# Shaping a minibinder against pyruvoyl-dependent arginine decarboxylase

The binder covers a patch of pyruvoyl-dependent arginine decarboxylase made of an exposed β-strand and its neighbors, a nearby helix and the C-terminal tail. The binding effects and structures described here come from computation, with nothing measured.

Target sequence: MPRIRIAWGSGVAPTEMAAYDAALADANVHNYNLIRVSSVIPADATVSPVDTAPDLGPAGNTLTVVEARGQTAGPGQASAGLAWAPRDGAPGLFYEAADETTPDDVADRVTTGITAGMDVRDWDGVEPSVRTETVTADAGEHAAAVVIAAYGDSDPVFDQ

Starting binder: MEKYTVELKIRKFSDGYNLYQLEIVFESGRTITIQTGFFESKDEEKALELLFEIYRNLEKKLR

Predicted complex (target, then binder):
Amino acid sequence: MPRIRIAWGSGVAPTEMAAYDAALADANVHNYNLIRVSSVIPADATVSPVDTAPDLGPAGNTLTVVEARGQTAGPGQASAGLAWAPRDGAPGLFYEAADETTPDDVADRVTTGITAGMDVRDWDGVEPSVRTETVTADAGEHAAAVVIAAYGDSDPVFDQ
Amino acid sequence: MEKYTVELKIRKFSDGYNLYQLEIVFESGRTITIQTGFFESKDEEKALELLFEIYRNLEKKLR
Repeated sequence: MPRIRIAWGSGVAPTEMAAYDAALADANVHNYNLIRVSSVIPADATVSPVDTAPDLGPAGNTLTVVEARGQTAGPGQASAGLAWAPRDGAPGLFYEAADETTPDDVADRVTTGITAGMDVRDWDGVEPSVRTETVTADAGEHAAAVVIAAYGDSDPVFDQ
Repeated sequence: MEKYTVELKIRKFSDGYNLYQLEIVFESGRTITIQTGFFESKDEEKALELLFEIYRNLEKKLR
């Protein structure tokens, strides 16, 4: 049974890249090569919000994720949001959004998006879950916020 | 198998660290983005080698 873990984090640093790296480190997914997908939730996957990922395998492995990533050069606010709606015995859905905006705005965007996605698919009785992360940067700073769905554990890069 | 294109994207930052990505774009509009860790500009060849190795492994699963 596949396990998907929702982790989130934020960071503030003097550069854009360092802020993003800090946000990934806060979620404990900074040591992986990421494969970002815009995919459905596999049937019967469990989705667990964990805040900070456990060790998902050796550093340098690949990790398959859905990522919401907000960034800002200060002064400003960045927010990331992820909505999910798993289904028993059938595929579920993720929806992500991020921007230089408030957490309420990204929550509204992902809720609206996942609701529309479920309507197109004629899904009834599925209540989505939402997670947001937000961060503020002062002038001279960069900030990043992430919400990440990690699909299982990591995999080796090199062919075995 | 659904047809796709592969796009190489390199984001260069002012601090001398770069982000290397391959974006696989399917005819349906679905995408998969492979992203390496951060590499200094002097390590670009290593970053590209890693990126294409990840792509080769992923391509086997796509077939």

The 63-residue binder lays its third strand along target L34 to R36. Its first two strands and their connecting loop face target T15 to M17, and its helix meets the tail around target V157. Each round mutates the parent sequence, the best binder so far, and is judged against it.

## Round 1: R11E+T36V

Binder R11, on the first strand, sits near another positive charge, target R69. Binder T36, on the third, grazes target N33. With both mutated, predicted affinity rises, and the variant becomes the parent sequence.

E11 forms a salt bridge with target R69, V36 rests against target N33, and binder T31 gains backbone pairing with target S38. Turning repulsion into attraction probably helps, though the mutations' effects cannot be separated.

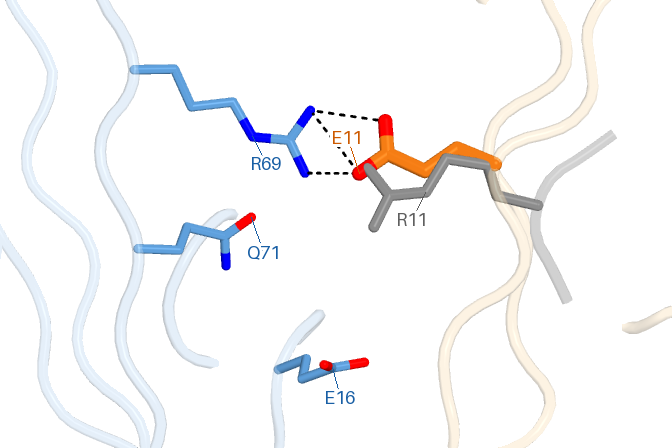
R11E near target E16, R69 and Q71, with the old side chain gray, the new one orange and target residues blue. Each close-up shows one of several predicted models, with close polar atoms joined by dashes; the discussion ignores those that don't recur across predictions.

## Round 2: Q35N+L50D

Binder Q35 hydrogen-bonds to target Y20 and R36 and pairs its backbone with target L34. In the helix, binder L50 leans on target V157. The modelled interface deteriorates sharply.

The variant has no reliable placement. Asparagine may be too short to reach glutamine's partners, and aspartate puts charge against a nonpolar side chain.

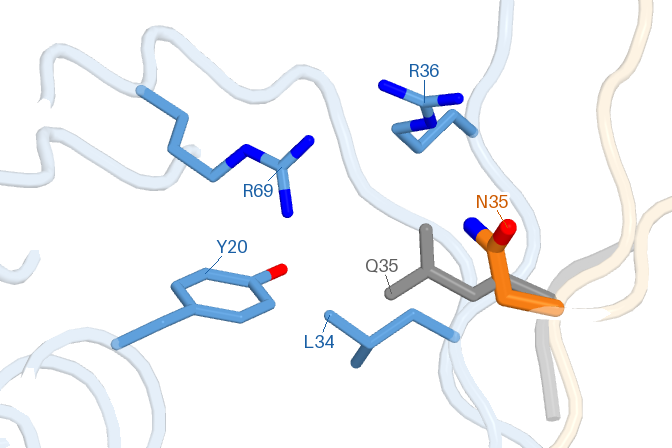
Q35N with target Y20, L34, R36 and R69.

## Round 3: D15F+V36K

Binder loop residue D15 hydrogen-bonds to target T15 and the backbone of target M17, while binder V36 lies against target N33. Predicted affinity falls steeply.

No dependable complex emerges. Phenylalanine cannot make aspartate's side-chain hydrogen bonds, and a long, charged lysine may fit poorly in valine's place.

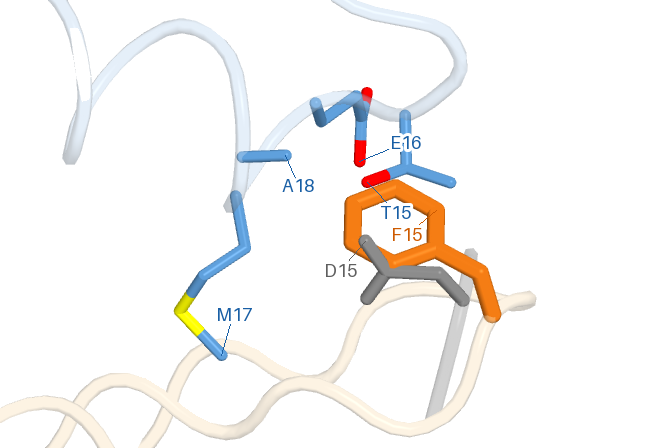
D15F, laid onto the parent's pose, with target T15, E16, M17 and A18.

## Round 4: E11V+F38D

Binder E11 pairs with target R69, and binder F38, in a loop, covers target M17, Y20 and D21. Replacing them is predicted to diminish binding.

V11 finds no lasting partner. D38 still touches target M17 but brings negative charge near target D21, and binder T31 loses its backbone bonds to target S38. The lost attraction and new repulsion plausibly both contribute.

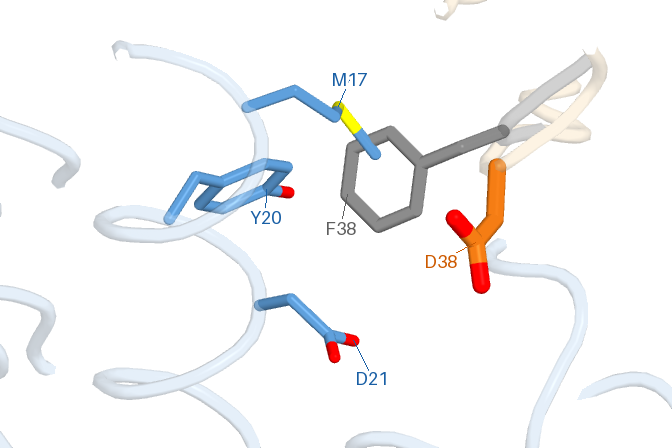
F38D beside target M17, Y20 and D21.

## Round 5: E11Y+V36I

Here the parent's contacts are binder E11's salt bridge to target R69 and binder V36's packing against target N33. Predicted affinity is much lower.

I36 keeps its contact, but Y11 holds nothing consistently. Nearby, binder S14 loses its hydrogen bond to target E16, and binder D15 and Y17 let go of target M17. Tyrosine may unsettle this region as well as removing the charge.

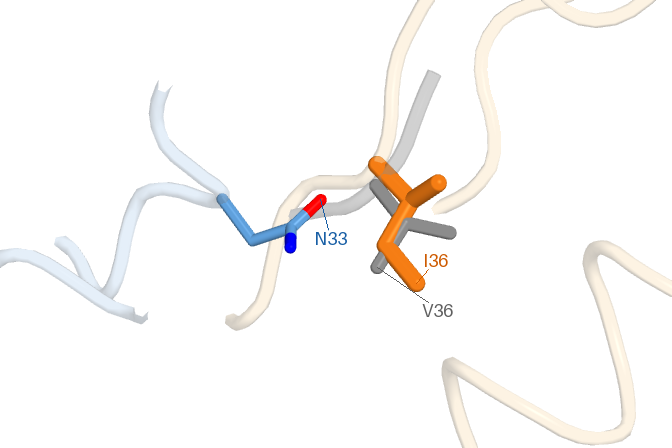
V36I next to target N33.

## Round 6: T33P+Q35A

Binder T33 and Q35 pair their backbones with target R36 and L34, respectively, and Q35 also bonds to target Y20 and R36. The mutations are expected to reduce affinity greatly.

The binder's position becomes uncertain. Proline lacks the backbone NH used in strand pairing, and alanine has no side-chain amide, so either could undermine this strand.

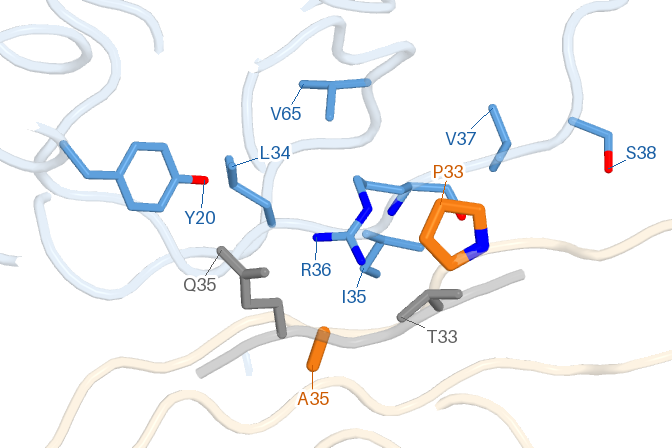
T33P and Q35A, overlaid on the parent's pose, with target Y20, L34 to S38 and V65.

## Round 7: Q21H+I32Y

Binder Q21, on the second strand, only brushes target R36, and binder I32, on the third, contacts target V37. The modelled interface improves, so both mutations are carried forward.

H21 hydrogen-bonds to target R36, and Y32 spans target I35 and V37, although binder E53 slips off target V157. Histidine can accept a bond from arginine, and the larger ring covers more nonpolar surface. Either may account for the gain.

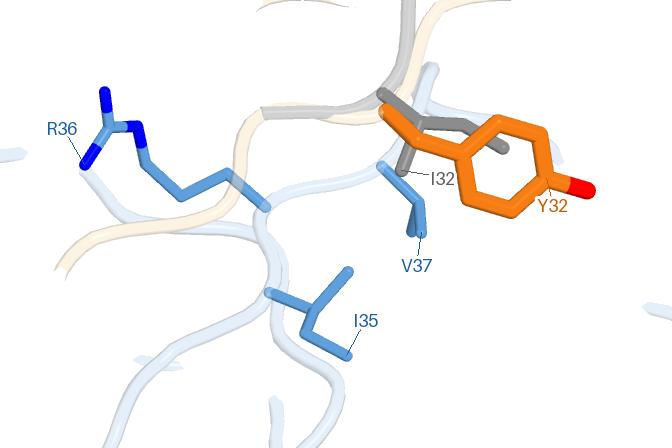
I32Y alongside target I35, R36 and V37.

## Round 8: L50M+N57D

In the helix, binder L50 rests on target V157, while binder N57 has marginal contact with target V157 and D159. Predicted affinity falls.

M50 leaves target V157 and merely skims target N33, and D57 sits near the similarly negative target D159. Poorer packing and repulsion are both likely costs.

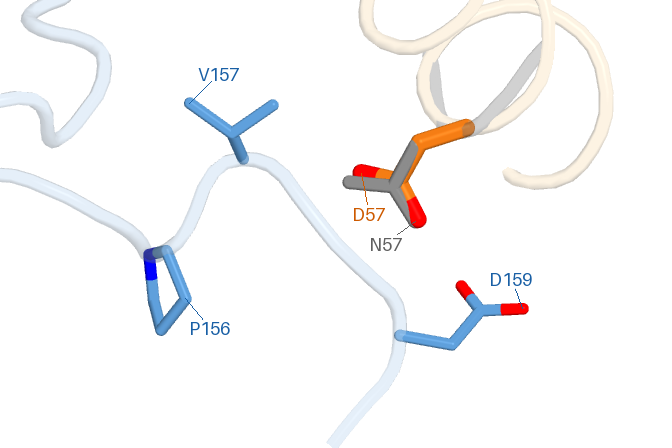
N57D near target P156, V157 and D159.

## Round 9: E11R+E53Q

Binder E11 bridges to target R69, and binder E53, in the helix, touches target F158. For this pair, predicted affinity is lower.

R11 finds a different salt bridge, with target E16, and Q53 contacts target V157 and F158. However, binder H21 loses its bond to target R36. The new contacts apparently do not repay those given up.

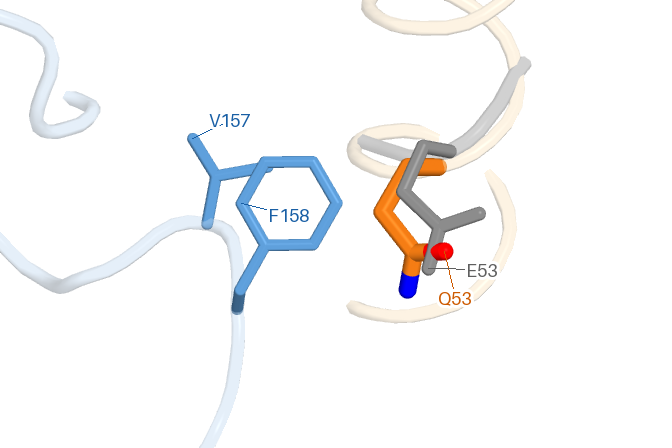
E53Q with target V157 and F158.

## Round 10: F13L+H21A+N57D

Binder F13, on the first strand, lies across target E16 and M17. Binder H21 bonds to target R36, and binder N57 is just within reach of target V157 and D159. Together, the mutations are predicted to diminish binding severely.

No trustworthy arrangement is found. Losing an aromatic face, losing a hydrogen bond and adding charge near the acidic tail could each matter.

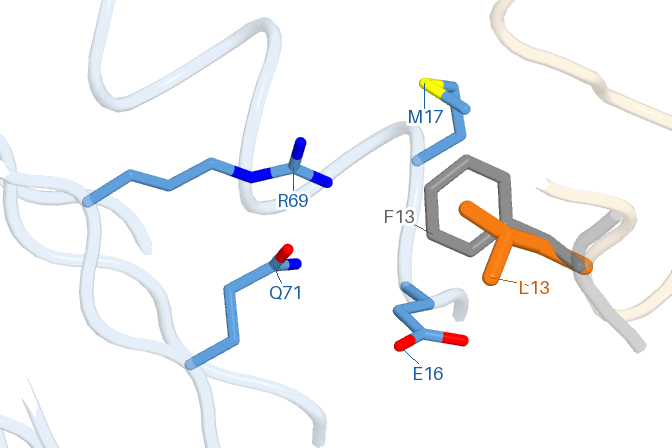
F13L among target E16, M17, R69 and Q71.

## Round 11: H21Q+L58F

Binder H21 hydrogen-bonds to target R36, and binder L58, in the helix, lightly touches target I35. The modelled interface deteriorates.

Q21 scarcely reaches target R36, and F58 has no stable partner. Binder I34 gains contact with target I35, and binder K60 a salt bridge to target D159, seemingly without compensating. This supports a role for histidine, though L58F may share the blame.

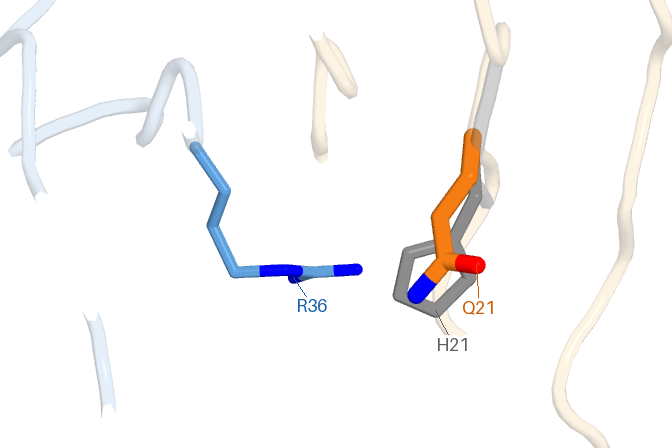
H21Q beside target R36.

## Round 12: S14T+I34M+L50A

Binder S14, in the loop, has a backbone hydrogen bond with target E16. Binder I34 grazes target L34 and I35, and binder L50 meets target V157. Predicted affinity falls a long way.

T14 loses the bond, and A50 hardly reaches the tail. M34 settles against target I35, but binder Y32 loses that same contact. Methionine may simply displace its neighbor while the loop and helix loosen.

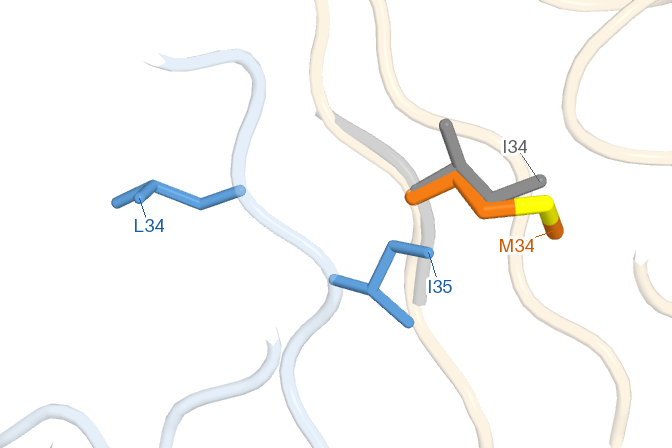
I34M with target L34 and I35.

## Round 13: T31F+F38P+E44R

Binder T31, on the third strand, bonds to target S38 through backbone and side chain. Binder F38 covers target M17, Y20 and D21, while binder E44, in the helix, makes no regular contact. The combination is expected to enhance affinity and becomes the parent sequence.

F31 keeps the backbone bonds and adds packing against target V37 and S38. P38 touches only target M17, and R44 stays off the target. The new aromatic contact is a plausible cause, and proline may stiffen the loop, but neither is tested alone.

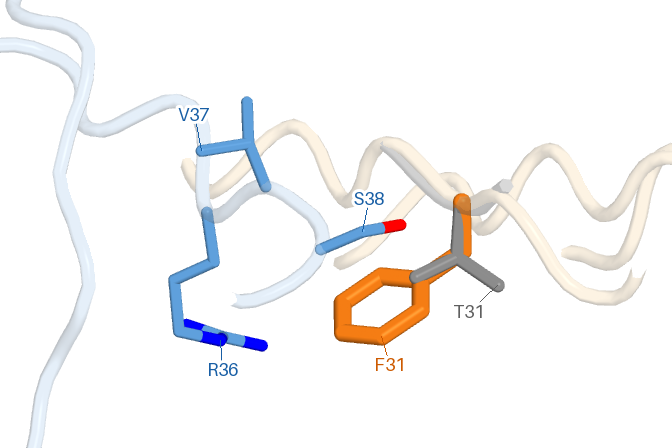
T31F by target R36, V37 and S38.

## Round 14: F13V+L19D+F31L

Binder F13 contacts target E16 and M17, binder L19 on the second strand contacts target M17 and Y20, and binder F31 lies over target V37 and S38. Predicted affinity is far lower.

The prediction settles on no clear complex. Shrinking both aromatic residues and placing charge beside target M17 probably strips away too much hydrophobic contact.

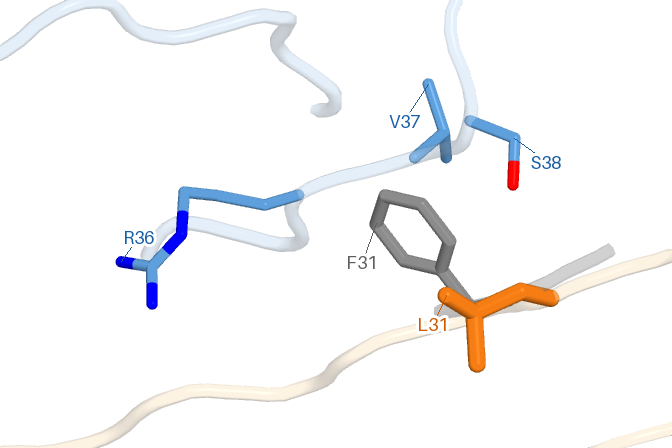
F31L with target R36, V37 and S38.

## Round 15: D15L+L50E+K61I

Binder D15 bonds to target T15, binder L50 sits against target V157, and binder K61, late in the helix, brushes target D155. This set is expected to reduce affinity.

L15 retains only faint contact with target T15, and I61 has no consistent partner. E50 hydrogen-bonds to target N33, which seems insufficient to offset the lost loop bond and tail packing.

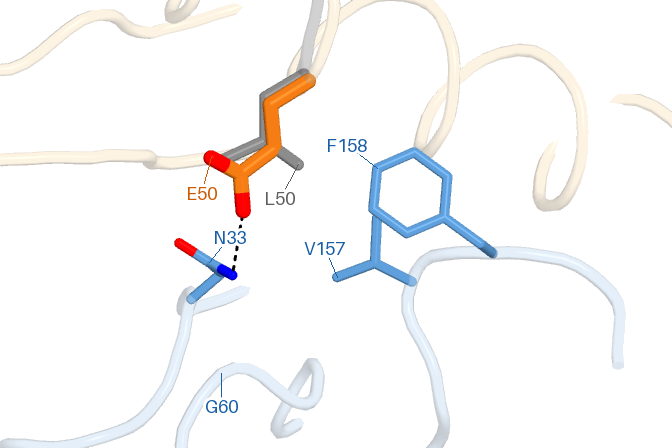
L50E near target N33, G60, V157 and F158.

## Round 16: Q35E+P38H

Binder Q35 bonds to target Y20, L34 and R36, and binder P38 touches target M17. The modelled interface deteriorates greatly.

No binding geometry can be trusted here. Glutamate might seem suited to target R36, but it gives up glutamine's side-chain hydrogen-bond donor. Histidine could also alter the loop.

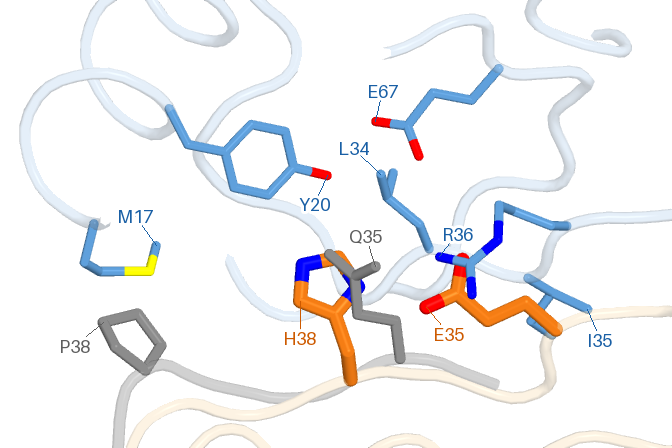
Q35E and P38H, placed on the parent's pose, with target M17, Y20, L34, I35, R36 and E67.

## Round 17: F13R+D15Y+T33E

Binder F13 covers target E16 and M17, binder D15 bonds to target T15, and binder T33 pairs with target R36. Predicted affinity falls sharply.

R13 keeps its packing, bridges to target E16 and bonds to target Q71, but approaches the positive target R69. Y15 touches target T15 without a hydrogen bond, and E33 adds a salt bridge to target R36. Repulsion and the lost bond may outweigh these gains, since exposed salt bridges often contribute little.

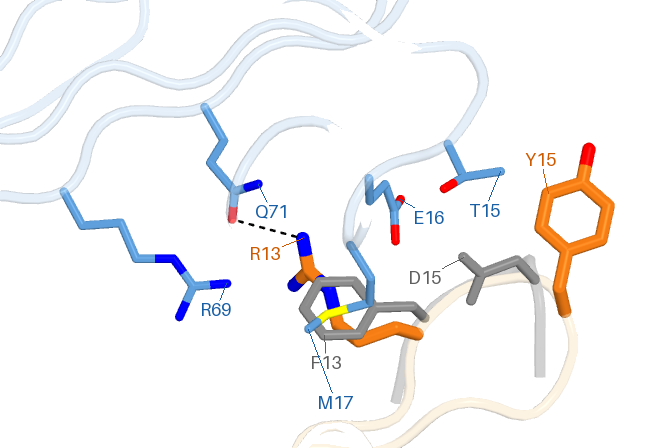
F13R and D15Y with target T15, E16, M17, R69 and Q71.

## Round 18: T33Q+P38L+E53F

Binder T33 pairs with and rests against target R36, binder P38 meets target M17, and binder E53 contacts target V157 and F158. The substitutions are predicted to diminish binding substantially.

All those contacts persist, and Q33 adds a hydrogen bond to target R36. The contacts therefore do not explain the result.

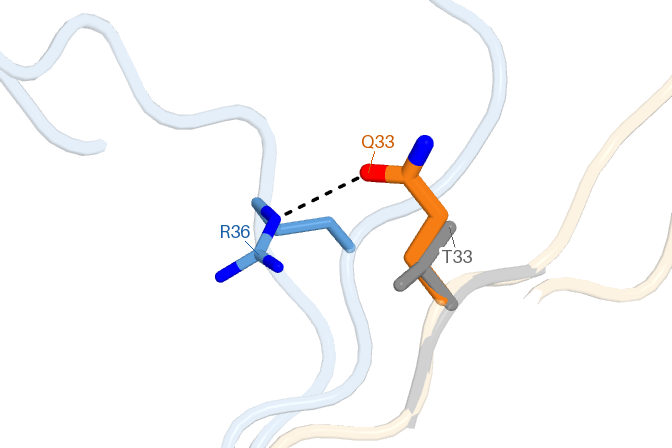
T33Q next to target R36.

## Round 19: F13I+N57L

Binder F13 lies on target E16 and M17, and in this parent binder N57 hydrogen-bonds to the backbone of target V157. Predicted affinity is much lower.

The variant cannot be positioned reliably. Isoleucine lacks phenylalanine's flat face, and leucine's side chain cannot hydrogen-bond, so both sites may weaken.

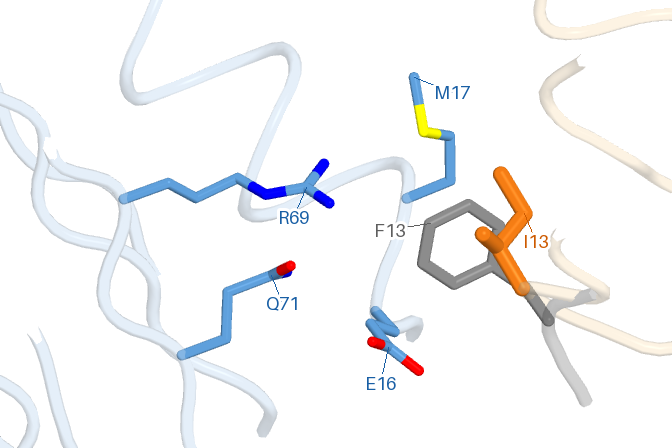
F13I among target E16, M17, R69 and Q71.

## What this target wants

The best design comes from round 13 and carries R11E+Q21H+T31F+I32Y+T36V+F38P+E44R. Its predicted affinity is far higher than the starting binder's, and its interface is modelled with confidence.

Final binder: MEKYTVELKIEKFSDGYNLYHLEIVFESGRFYTIQVGPFESKDREKALELLFEIYRNLEKKLR

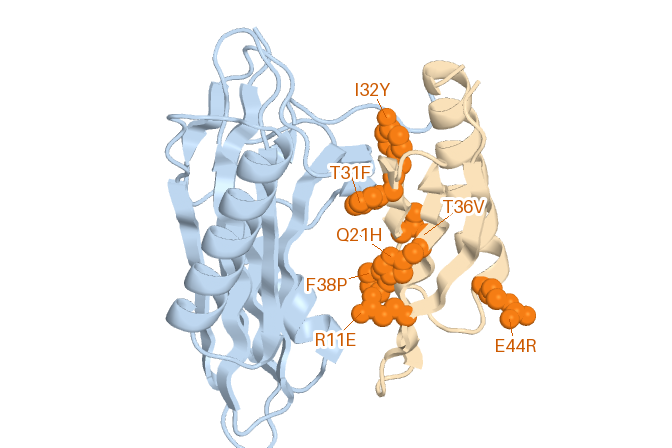
The final complex, with the target pale blue, the binder pale orange and side chains that differ from the start as orange spheres.

Because mutations came in groups, preferences at single positions are inferences. The predictions favor a binder strand whose positions 31, 33 and 35 pair with the backbone of target S38, R36 and L34. Aromatic residues at binder 31 and 32 cover the surface around target V37. Glutamine at binder 35 and histidine at 21 hydrogen-bond to target R36, while valine at 36 suits target N33.

Toward the target's helix, the predictions favor binder E11 opposite target R69, binder F13, L19 and P38 around target M17, and the small polar binder S14 and D15 in the loop. Against the tail, binder L50 and I54 supply nonpolar contact with target V157, and binder N57 offers a bond to its backbone.

The predictions argue against proline in the paired strand, replacing binder F13 or Q35, and shortening or charging binder L50. They also disfavor acids near target D21 or D159 and positive charge near target R69. An added salt bridge or hydrogen bond is not enough to raise predicted affinity, so weigh each against the contacts it replaces.